The binder covered a mostly helical surface of a hemerythrin-like metal-binding domain protein from Gammaproteobacteria, where aromatic and other oily side chains lay among charged ones. It was a 93-residue minibinder that met this surface with its third and fourth helices. Every structure and every effect on binding described here was computed, not measured.

Target: MPLMDWSDAYQLGLPLMDDTHQEFVALVNKTHDANNADFKVLFTELLTHTQAHFDKENQLMVATKFPALGEHQAEHQRVINELKQFKQRVDKGMISFGRAYIKDRLPEWFALHTKTMDSALAVHLQRVNYSA

Starting binder: MSFEELLRMVPPPAREIVEKAYSQAKDYFEKNSDDDDEELEEAAASILPKFSPDLKNGSLGLTYAERDAAIAVLFYLINALLEEFEDDDDDDQ

Predicted starting complex, target first:
Amino acid sequence: MPLMDWSDAYQLGLPLMDDTHQEFVALVNKTHDANNADFKVLFTELLTHTQAHFDKENQLMVATKFPALGEHQAEHQRVINELKQFKQRVDKGMISFGRAYIKDRLPEWFALHTKTMDSALAVHLQRVNYSA
Amino acid sequence: MSFEELLRMVPPPAREIVEKAYSQAKDYFEKNSDDDDEELEEAAASILPKFSPDLKNGSLGLTYAERDAAIAVLFYLINALLEEFEDDDDDDQ
């Protein structure tokens, strides 16, 4: 059974966001299931993918003058800082706490963030007729 | 942020759970301060699953945002405690 099941509840109706979110879910599942040797590589891929995803969303928020930009960017930065802290440990071969983070923290955060903050952004982008 | 400021961010129904997890980790690290960094990290990782299900328990009546905040504080406090007890590998002069 995968750690995270992609479901229609995560769909925002914007392929730009939905495709990247599906990639995030798949990568989290792959990282969770990885053996110790592969975990280090996959955790780095997860951080890189997540940073790139957040950068694109931050650019959209700036370009469209999203009213809740500050709160959304702050949440993105908090998660990136968490992933960077665990990457430092993973780079040293200490992966146990990073595994706990992947299992117990990150899926809960993704579900909440997608349903609240990303949903608000998606509604905003549709209201301003954004087409990427 | 101080421990008190962080704990105040935790919704009241979840504070006891977060405090218990922190206290258990702190007691372990104080009693095992000679363990190497990998052993301390494994202990921290083993403590989290003892308490994270309680935070996710619907009987607490937490909103999703409140549960997320409680889990975030739990991870932050345990990580900060772990870092307090770990050796500084780059401080070897």
């Amino acid at each position: 059974m995968p750690l995270m099941d992609w479901s229609d509840a995560y769909q925002l109706g914007l392929p730009l966001m939905d495709d990247t979110h599906q990639e995030f879910v798949a990568l989290v599942n792959k990282t969770h299931d990885a053996n110790n040797a592969d975990f280090k590589v996959l955790f780095t891929e997860l951080l890189t993918h997540t940073q790139a995803h957040f950068d694109k969303e931050n650019q959209l928020m700036v370009a469209t003058k999203f009213p809740a930009l500050g709160e959304h960017q702050a949440e993105h930065q908090r998660v990136i800082n968490e992933l960077k802290q665990f990457k430092q440990r993973v780079d040293k071969g200490m992966i146990s706490f990073g595994r706990a983070y992947i299992k117990d923290r990150l899926p809960e955060w993704f579900a909440l963030h997608t349903k609240t903050m990303d949903s608000a952004l998606a509604v905003h982008l549709q209201r301003v007729n954004y087409s990427a | 942020m101080s421990f008190e400021e962080l704990l105040r961010m935790v919704p009241p129904p979840a504070r006891e759970i977060v405090e218990k997890a922190y206290s258990q980790a702190k007691d372990y690290f104080e009693k095992n301060s000679d363990d190497d960094d990998e052993e301390l990290e494994e202990a921290a990782a083993s403590i989290l699953p003892k308490f994270s299900p309680d935070l996710k328990n619907g009987s607490l009546g937490l909103t999703y945002a409140e549960r997320d905040a409680a889990i975030a504080v739990l991870f932050y406090l345990i990580n900060a405690l772990l870092e307090e007890f770990e050796d500084d590998d780059d401080d070897d002069q």

Each design changed the incumbent, the best binder up to that point.

## Design 1

The changes were D37->A, E41->R and A44->Y, all in helix 3. D37 had grazed target M94, and A44 had rested on target F97. E41 had paired with target R89, touched M94 and F97, and hydrogen-bonded to the I95 and S96 backbone.

The bottom line was much poorer predicted binding, with no reliable pose. Arginine facing the positive R89 was one plausible cause, a crowded tyrosine another.

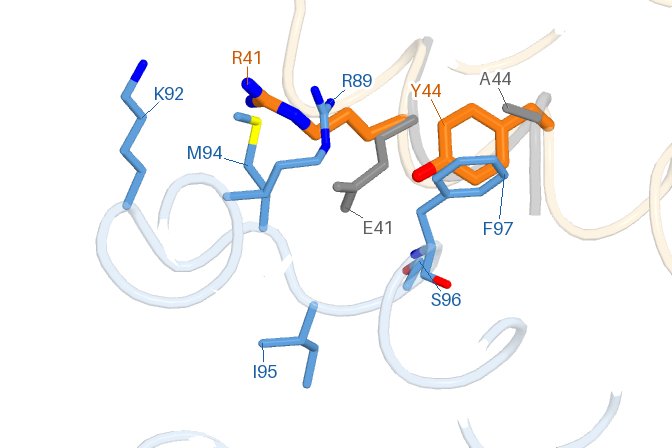
E41->R and A44->Y overlaid on the earlier pose near target R89 and F97, with old side chains gray, new ones orange and target residues blue. These views use one predicted model apiece and draw its polar contacts as dashes; a bond that most other predictions lack is treated as absent in the text.

## Design 2

This design combined E41->Q with D68->S and I71->Q in helix 4. E41 had paired with target R89, D68 with target R78 and R105, and I71 had leaned on R105.

The modelled complex seemed far more loosely bound. Q41 kept only target M94, S68 hydrogen-bonded to R105, and Q71 hardly reached the target. Losing the charge and backbone bonds at 41 may have mattered.

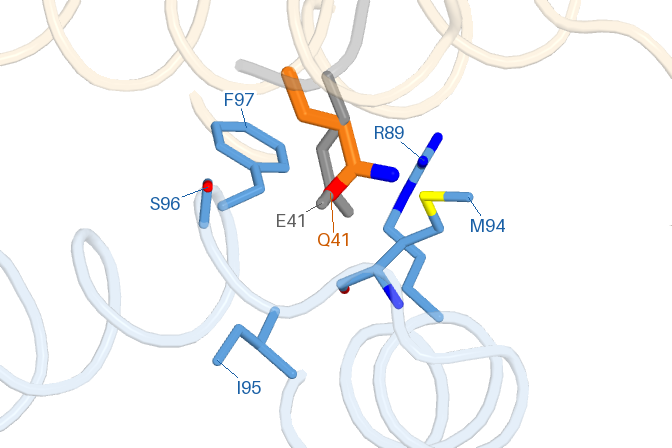
E41->Q beside target R89, M94 and F97.

## Design 3

E41->Y, E42->S and S52->R all fell in helix 3. E41 had bonded to the target's backbone, E42 had brushed target S96, and S52 had touched target D104.

The changes left the predicted hold much looser, and the binder's placement uncertain. Tyrosine could not supply E41's charge, though any of the three might have contributed.

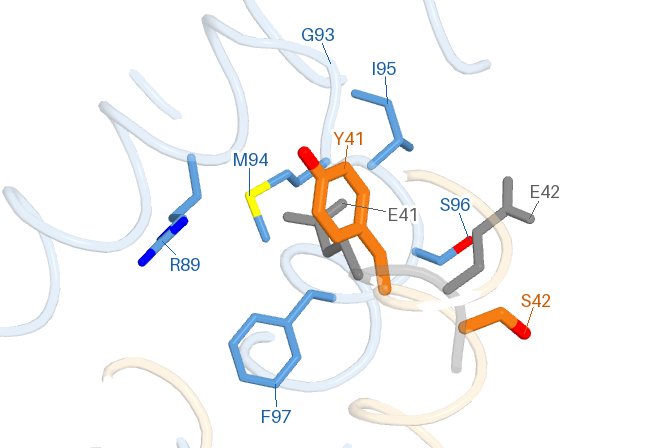
E41->Y and E42->S near target R89 and S96.

## Design 4

A65->E, I71->T and I78->P altered helix 4. The old residues had, respectively, skimmed target L112, leaned on R105 and pressed against F97.

Predicted binding came out far poorer, without a trustworthy pose. Proline cannot donate a backbone hydrogen bond and may have disrupted the helix.

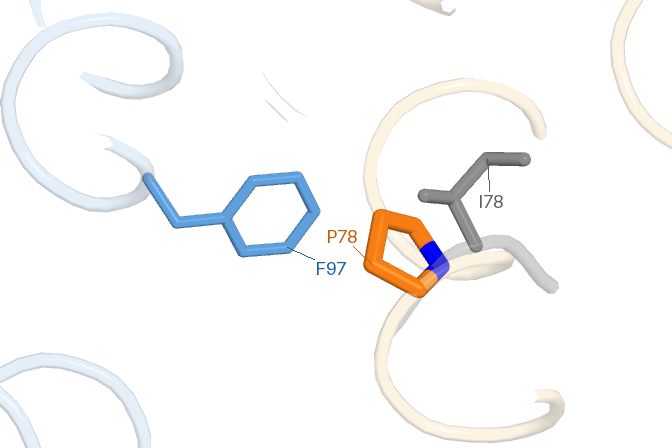
I78->P overlaid on the earlier pose beside target F97.

## Design 5

A45->L and L82->F enlarged a residue on each helix. A45 had sat against target S96 and F97, and L82 against target R89.

The complex was predicted to be much more loosely bound, and no dependable pose emerged. One or both side chains may have lacked room.

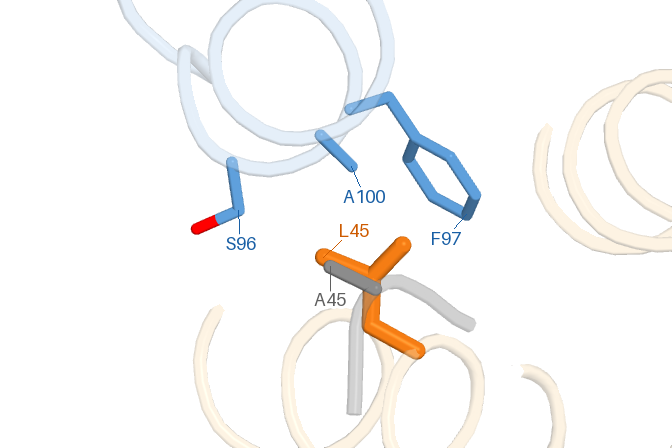
A45->L next to target S96, F97 and A100.

## Design 6

F75->L replaced a ring in helix 4 that had touched target A100, Y101, D104 and R105.

This left the predicted hold tighter, and the design became the incumbent. L75 kept target Y101 and R105 and reached F97. Binder E38 also met target M94, and binder E42 hydrogen-bonded to target S96, although binder L48 slipped off F97. The smaller side chain probably let both helices settle differently.

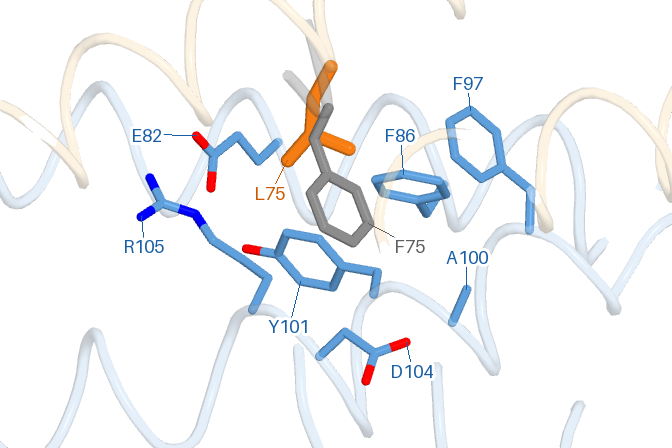
F75->L among target F97, Y101 and R105.

## Design 7

A72->I enlarged a helix 4 residue that had touched target R78.

The result was much poorer predicted binding. I72 kept R78 and added target R105, but binder A44 lost target F97 and binder E42 lost its bond to target S96. A local gain may have shifted the binder at the expense of helix 3.

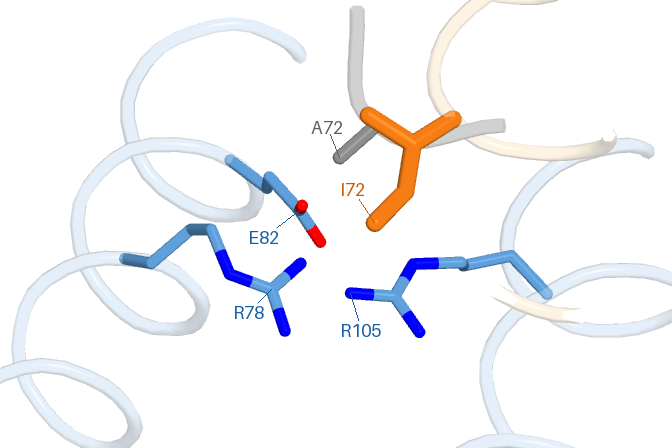
A72->I near target R78 and R105.

## Design 8

A45->W and I78->V changed two residues that had both touched target F97, with A45 also meeting S96.

The complex seemed far more loosely bound in the prediction, which offered no convincing pose. Tryptophan was probably too large for an alanine's place, while valine may have weakened the packing on F97.

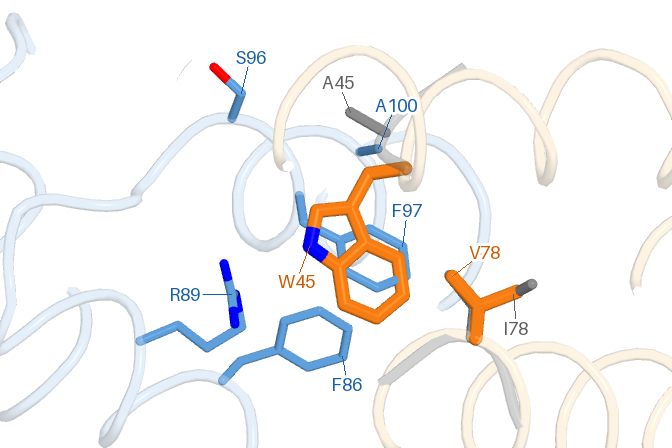
A45->W and I78->V overlaid on the earlier pose around target S96 and F97.

## Design 9

The changes were E41->Q, A44->K and L75->K. All three old residues had touched target F97, and E41 had also paired with target R89.

The expected hold was much looser, and the pose unreliable. The design removed an acid and put two positive charges beside an oily ring, both plausible penalties.

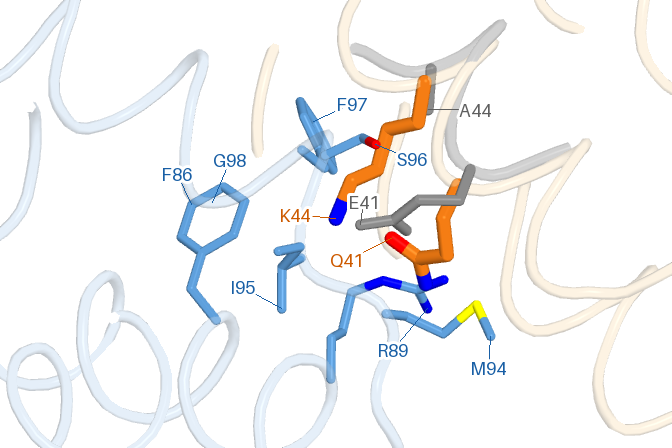
E41->Q and A44->K overlaid on the earlier pose near target R89 and F97.

## Design 10

D37->Q, D68->K and I78->K came together. D37 had grazed target M94, D68 had paired with target R78 and R105, and I78 had lain against target F97.

Binding was predicted to be far poorer, with no clear placement. K68 may have been repelled by the arginines, and K78 was likely a poor partner for F97.

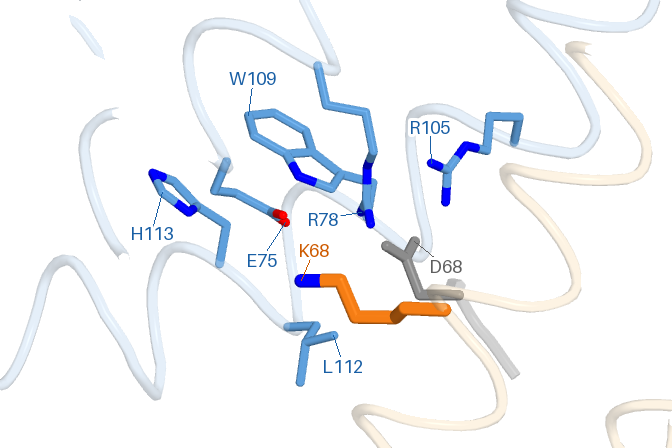
D68->K overlaid on the earlier pose near target R78, R105 and L112.

## Design 11

A45->L was made alone, at the helix 3 position resting on target S96 and F97.

The modelled complex seemed much more loosely bound and lacked a credible pose. Leucine here was thus enough for a large predicted loss, probably because the helix lay too close to the target to admit it.

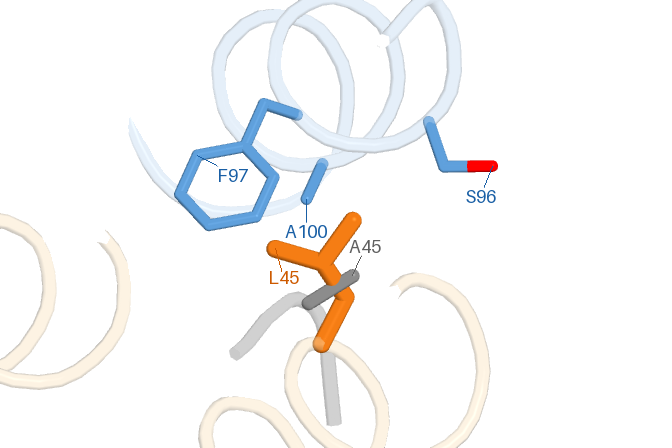
A45->L beside target S96 and F97.

## Design 12

A72->W, I78->M and N79->Y altered helix 4. A72 had touched target R78, I78 had touched F97, and N79 had met both Q85 and F97.

They left the predicted hold looser. W72 added a hydrogen bond to target E82, M78 kept F97, and Y79 gained R89 and a bond to the Q85 backbone. Binder A44 lost target F97, but the contacts did not clearly explain the decline.

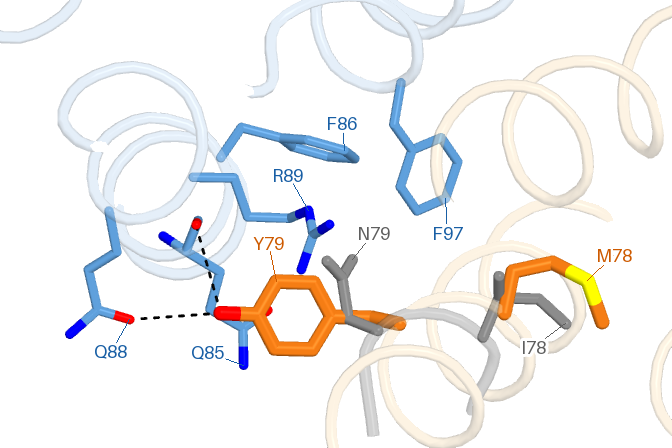
N79->Y and I78->M near target Q85, R89 and F97.

## Design 13

This design joined D37->A, A45->L and I78->S. D37 had brushed target M94, while A45 and I78 had both touched target F97.

The outcome was far poorer predicted binding and an unresolved pose. A45->L had done that alone, so little could be learned about the other two.

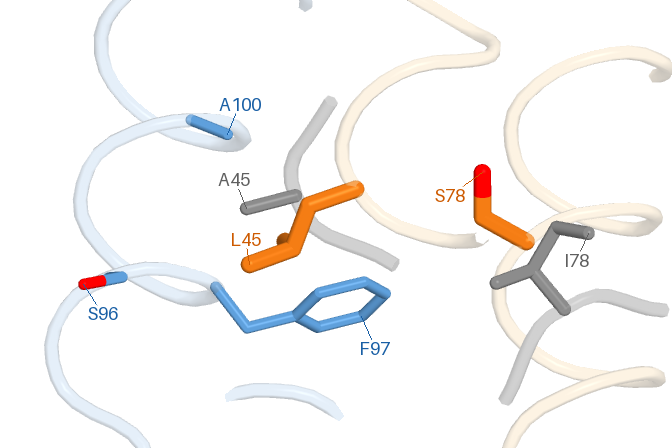
A45->L and I78->S around target S96 and F97.

## Design 14

E41->F replaced the acid that had paired with target R89 and bonded to the S96 and F97 backbone.

The complex was predicted to be much more loosely bound. F41 touched only target M94, and binder L75 lost target F97. New hydrogen bonds from binder N79 to target R89 did not make up for it. Position 41 apparently needed polar bonding that a ring could not provide.

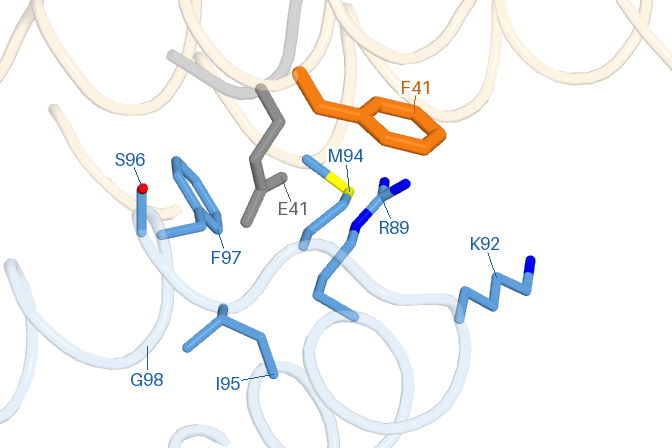
F41 replacing E41 near target R89, M94, S96 and F97.

## Design 15

K56->R in helix 3 accompanied D68->V in helix 4. K56 had paired with target E108. D68 had paired with target R78 and R105 and touched L112, but sat near the like-charged E75.

The predicted hold became tighter, and both changes entered the incumbent. R56 formed salt bridges with target D104 and E108 and bonded to the D104 backbone. V68 nestled against target E108 and L112, and binder Y64 also engaged E108.

Arginine's broad charged head probably suited the two acids, while valine traded salt bridges for packing and less repulsion. Neither change was tested alone.

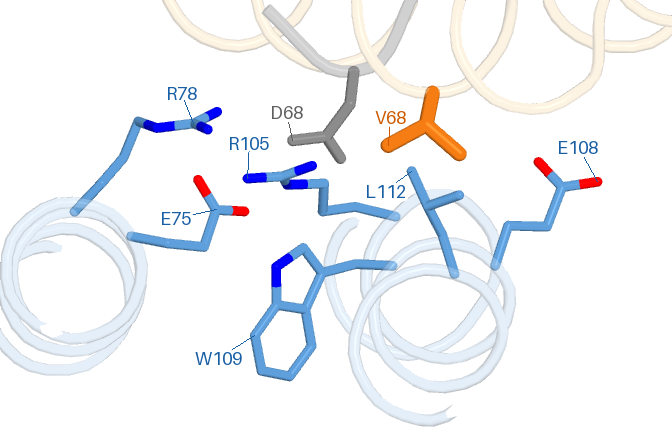
D68->V near target E75, R105, E108 and L112.

## Design 16

A45->V and A65->V each enlarged an alanine. A45 had faced target S96 and F97, and A65 had touched target L112.

Predicted binding was much poorer, with no dependable pose. This fitted a tight space at 45, although V65 could have shared responsibility.

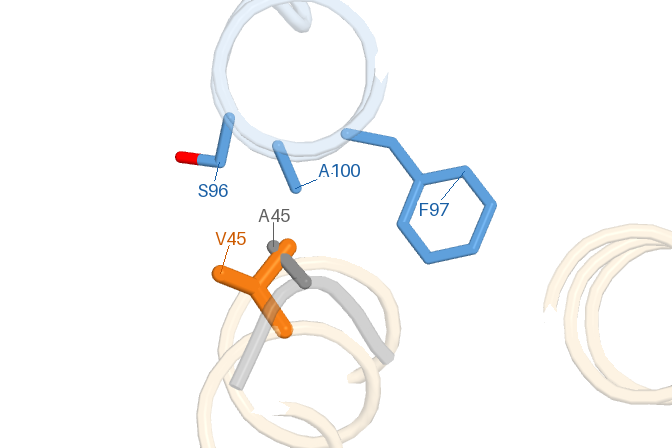
A45->V beside target S96, F97 and A100.

## Design 17

The changes were E41->D, L48->V and N79->M. E41 had paired with target R89 and bonded to the S96 backbone, L48 had touched target D104, and N79 had touched target F97.

The modelled complex seemed more tightly bound, and this became the incumbent. D41 kept the salt bridge and bonded to the backbone of target I95, S96 and F97. V48 met target F97, A100 and D104, while M79 spread across Q85, F86, R89 and F97.

The shorter acid may have fitted the backbone better, and flexible methionine offered more oily surface. The credit could not be divided among the three.

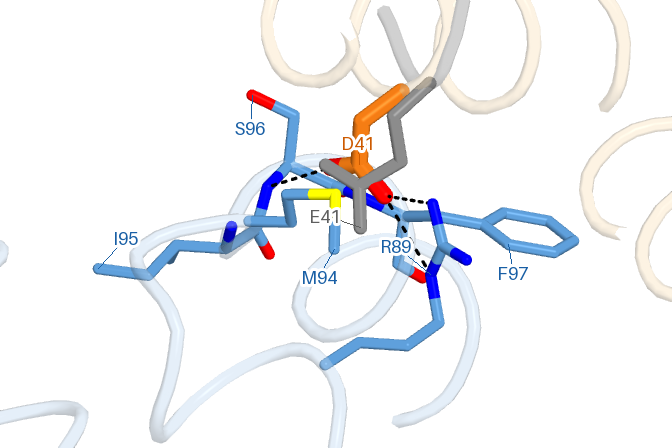
E41->D beside target R89, I95, S96 and F97.

## Design 18

E42->P changed a helix 3 residue that had rested on target S96.

It left the predicted hold far looser and the pose uncertain. Proline may have distorted the helix right beside binder D41.

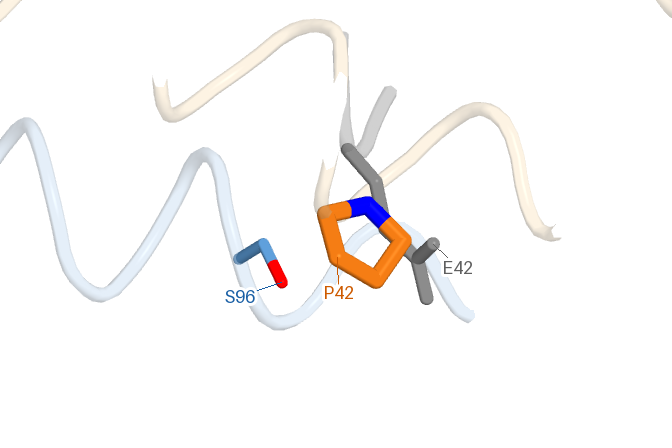
E42->P next to target S96.

## What this target wants

The best binder overall was design 17, carrying E41->D, L48->V, K56->R, D68->V, F75->L and N79->M. It was predicted to bind far better than the start, with a confidently modelled interface.

Final binder: MSFEELLRMVPPPAREIVEKAYSQAKDYFEKNSDDDDEELDEAAASIVPKFSPDLRNGSLGLTYAERVAAIAVLLYLIMALLEEFEDDDDDDQ

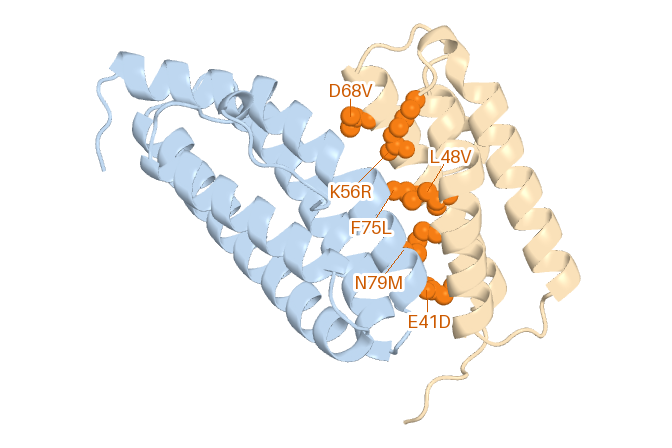
The final complex, with the target pale blue, the binder pale orange and side chains that differ from the start as orange spheres.

The predictions favored surrounding target F97 with small or aliphatic binder side chains: A44, V48, L75, I78, M79 and L82. They also favored an acid at binder position 41, able to pair with target R89 and accept hydrogen bonds from the I95 to F97 backbone. Further along, binder R56 served target D104 and E108, while binder Y64, A65 and V68 covered target L112. The support for D41, V48, R56, V68 and M79 came only from combined changes.

The predictions argued against anything larger than alanine at binder position 45, an aromatic or other non-acidic residue at 41, and isoleucine at 72. Proline in the contact helices and lysine beside target F97 also fared badly, though the lysines were never tested alone. Overall, the predictions favored a close fit around F97 with complementary charges on either side.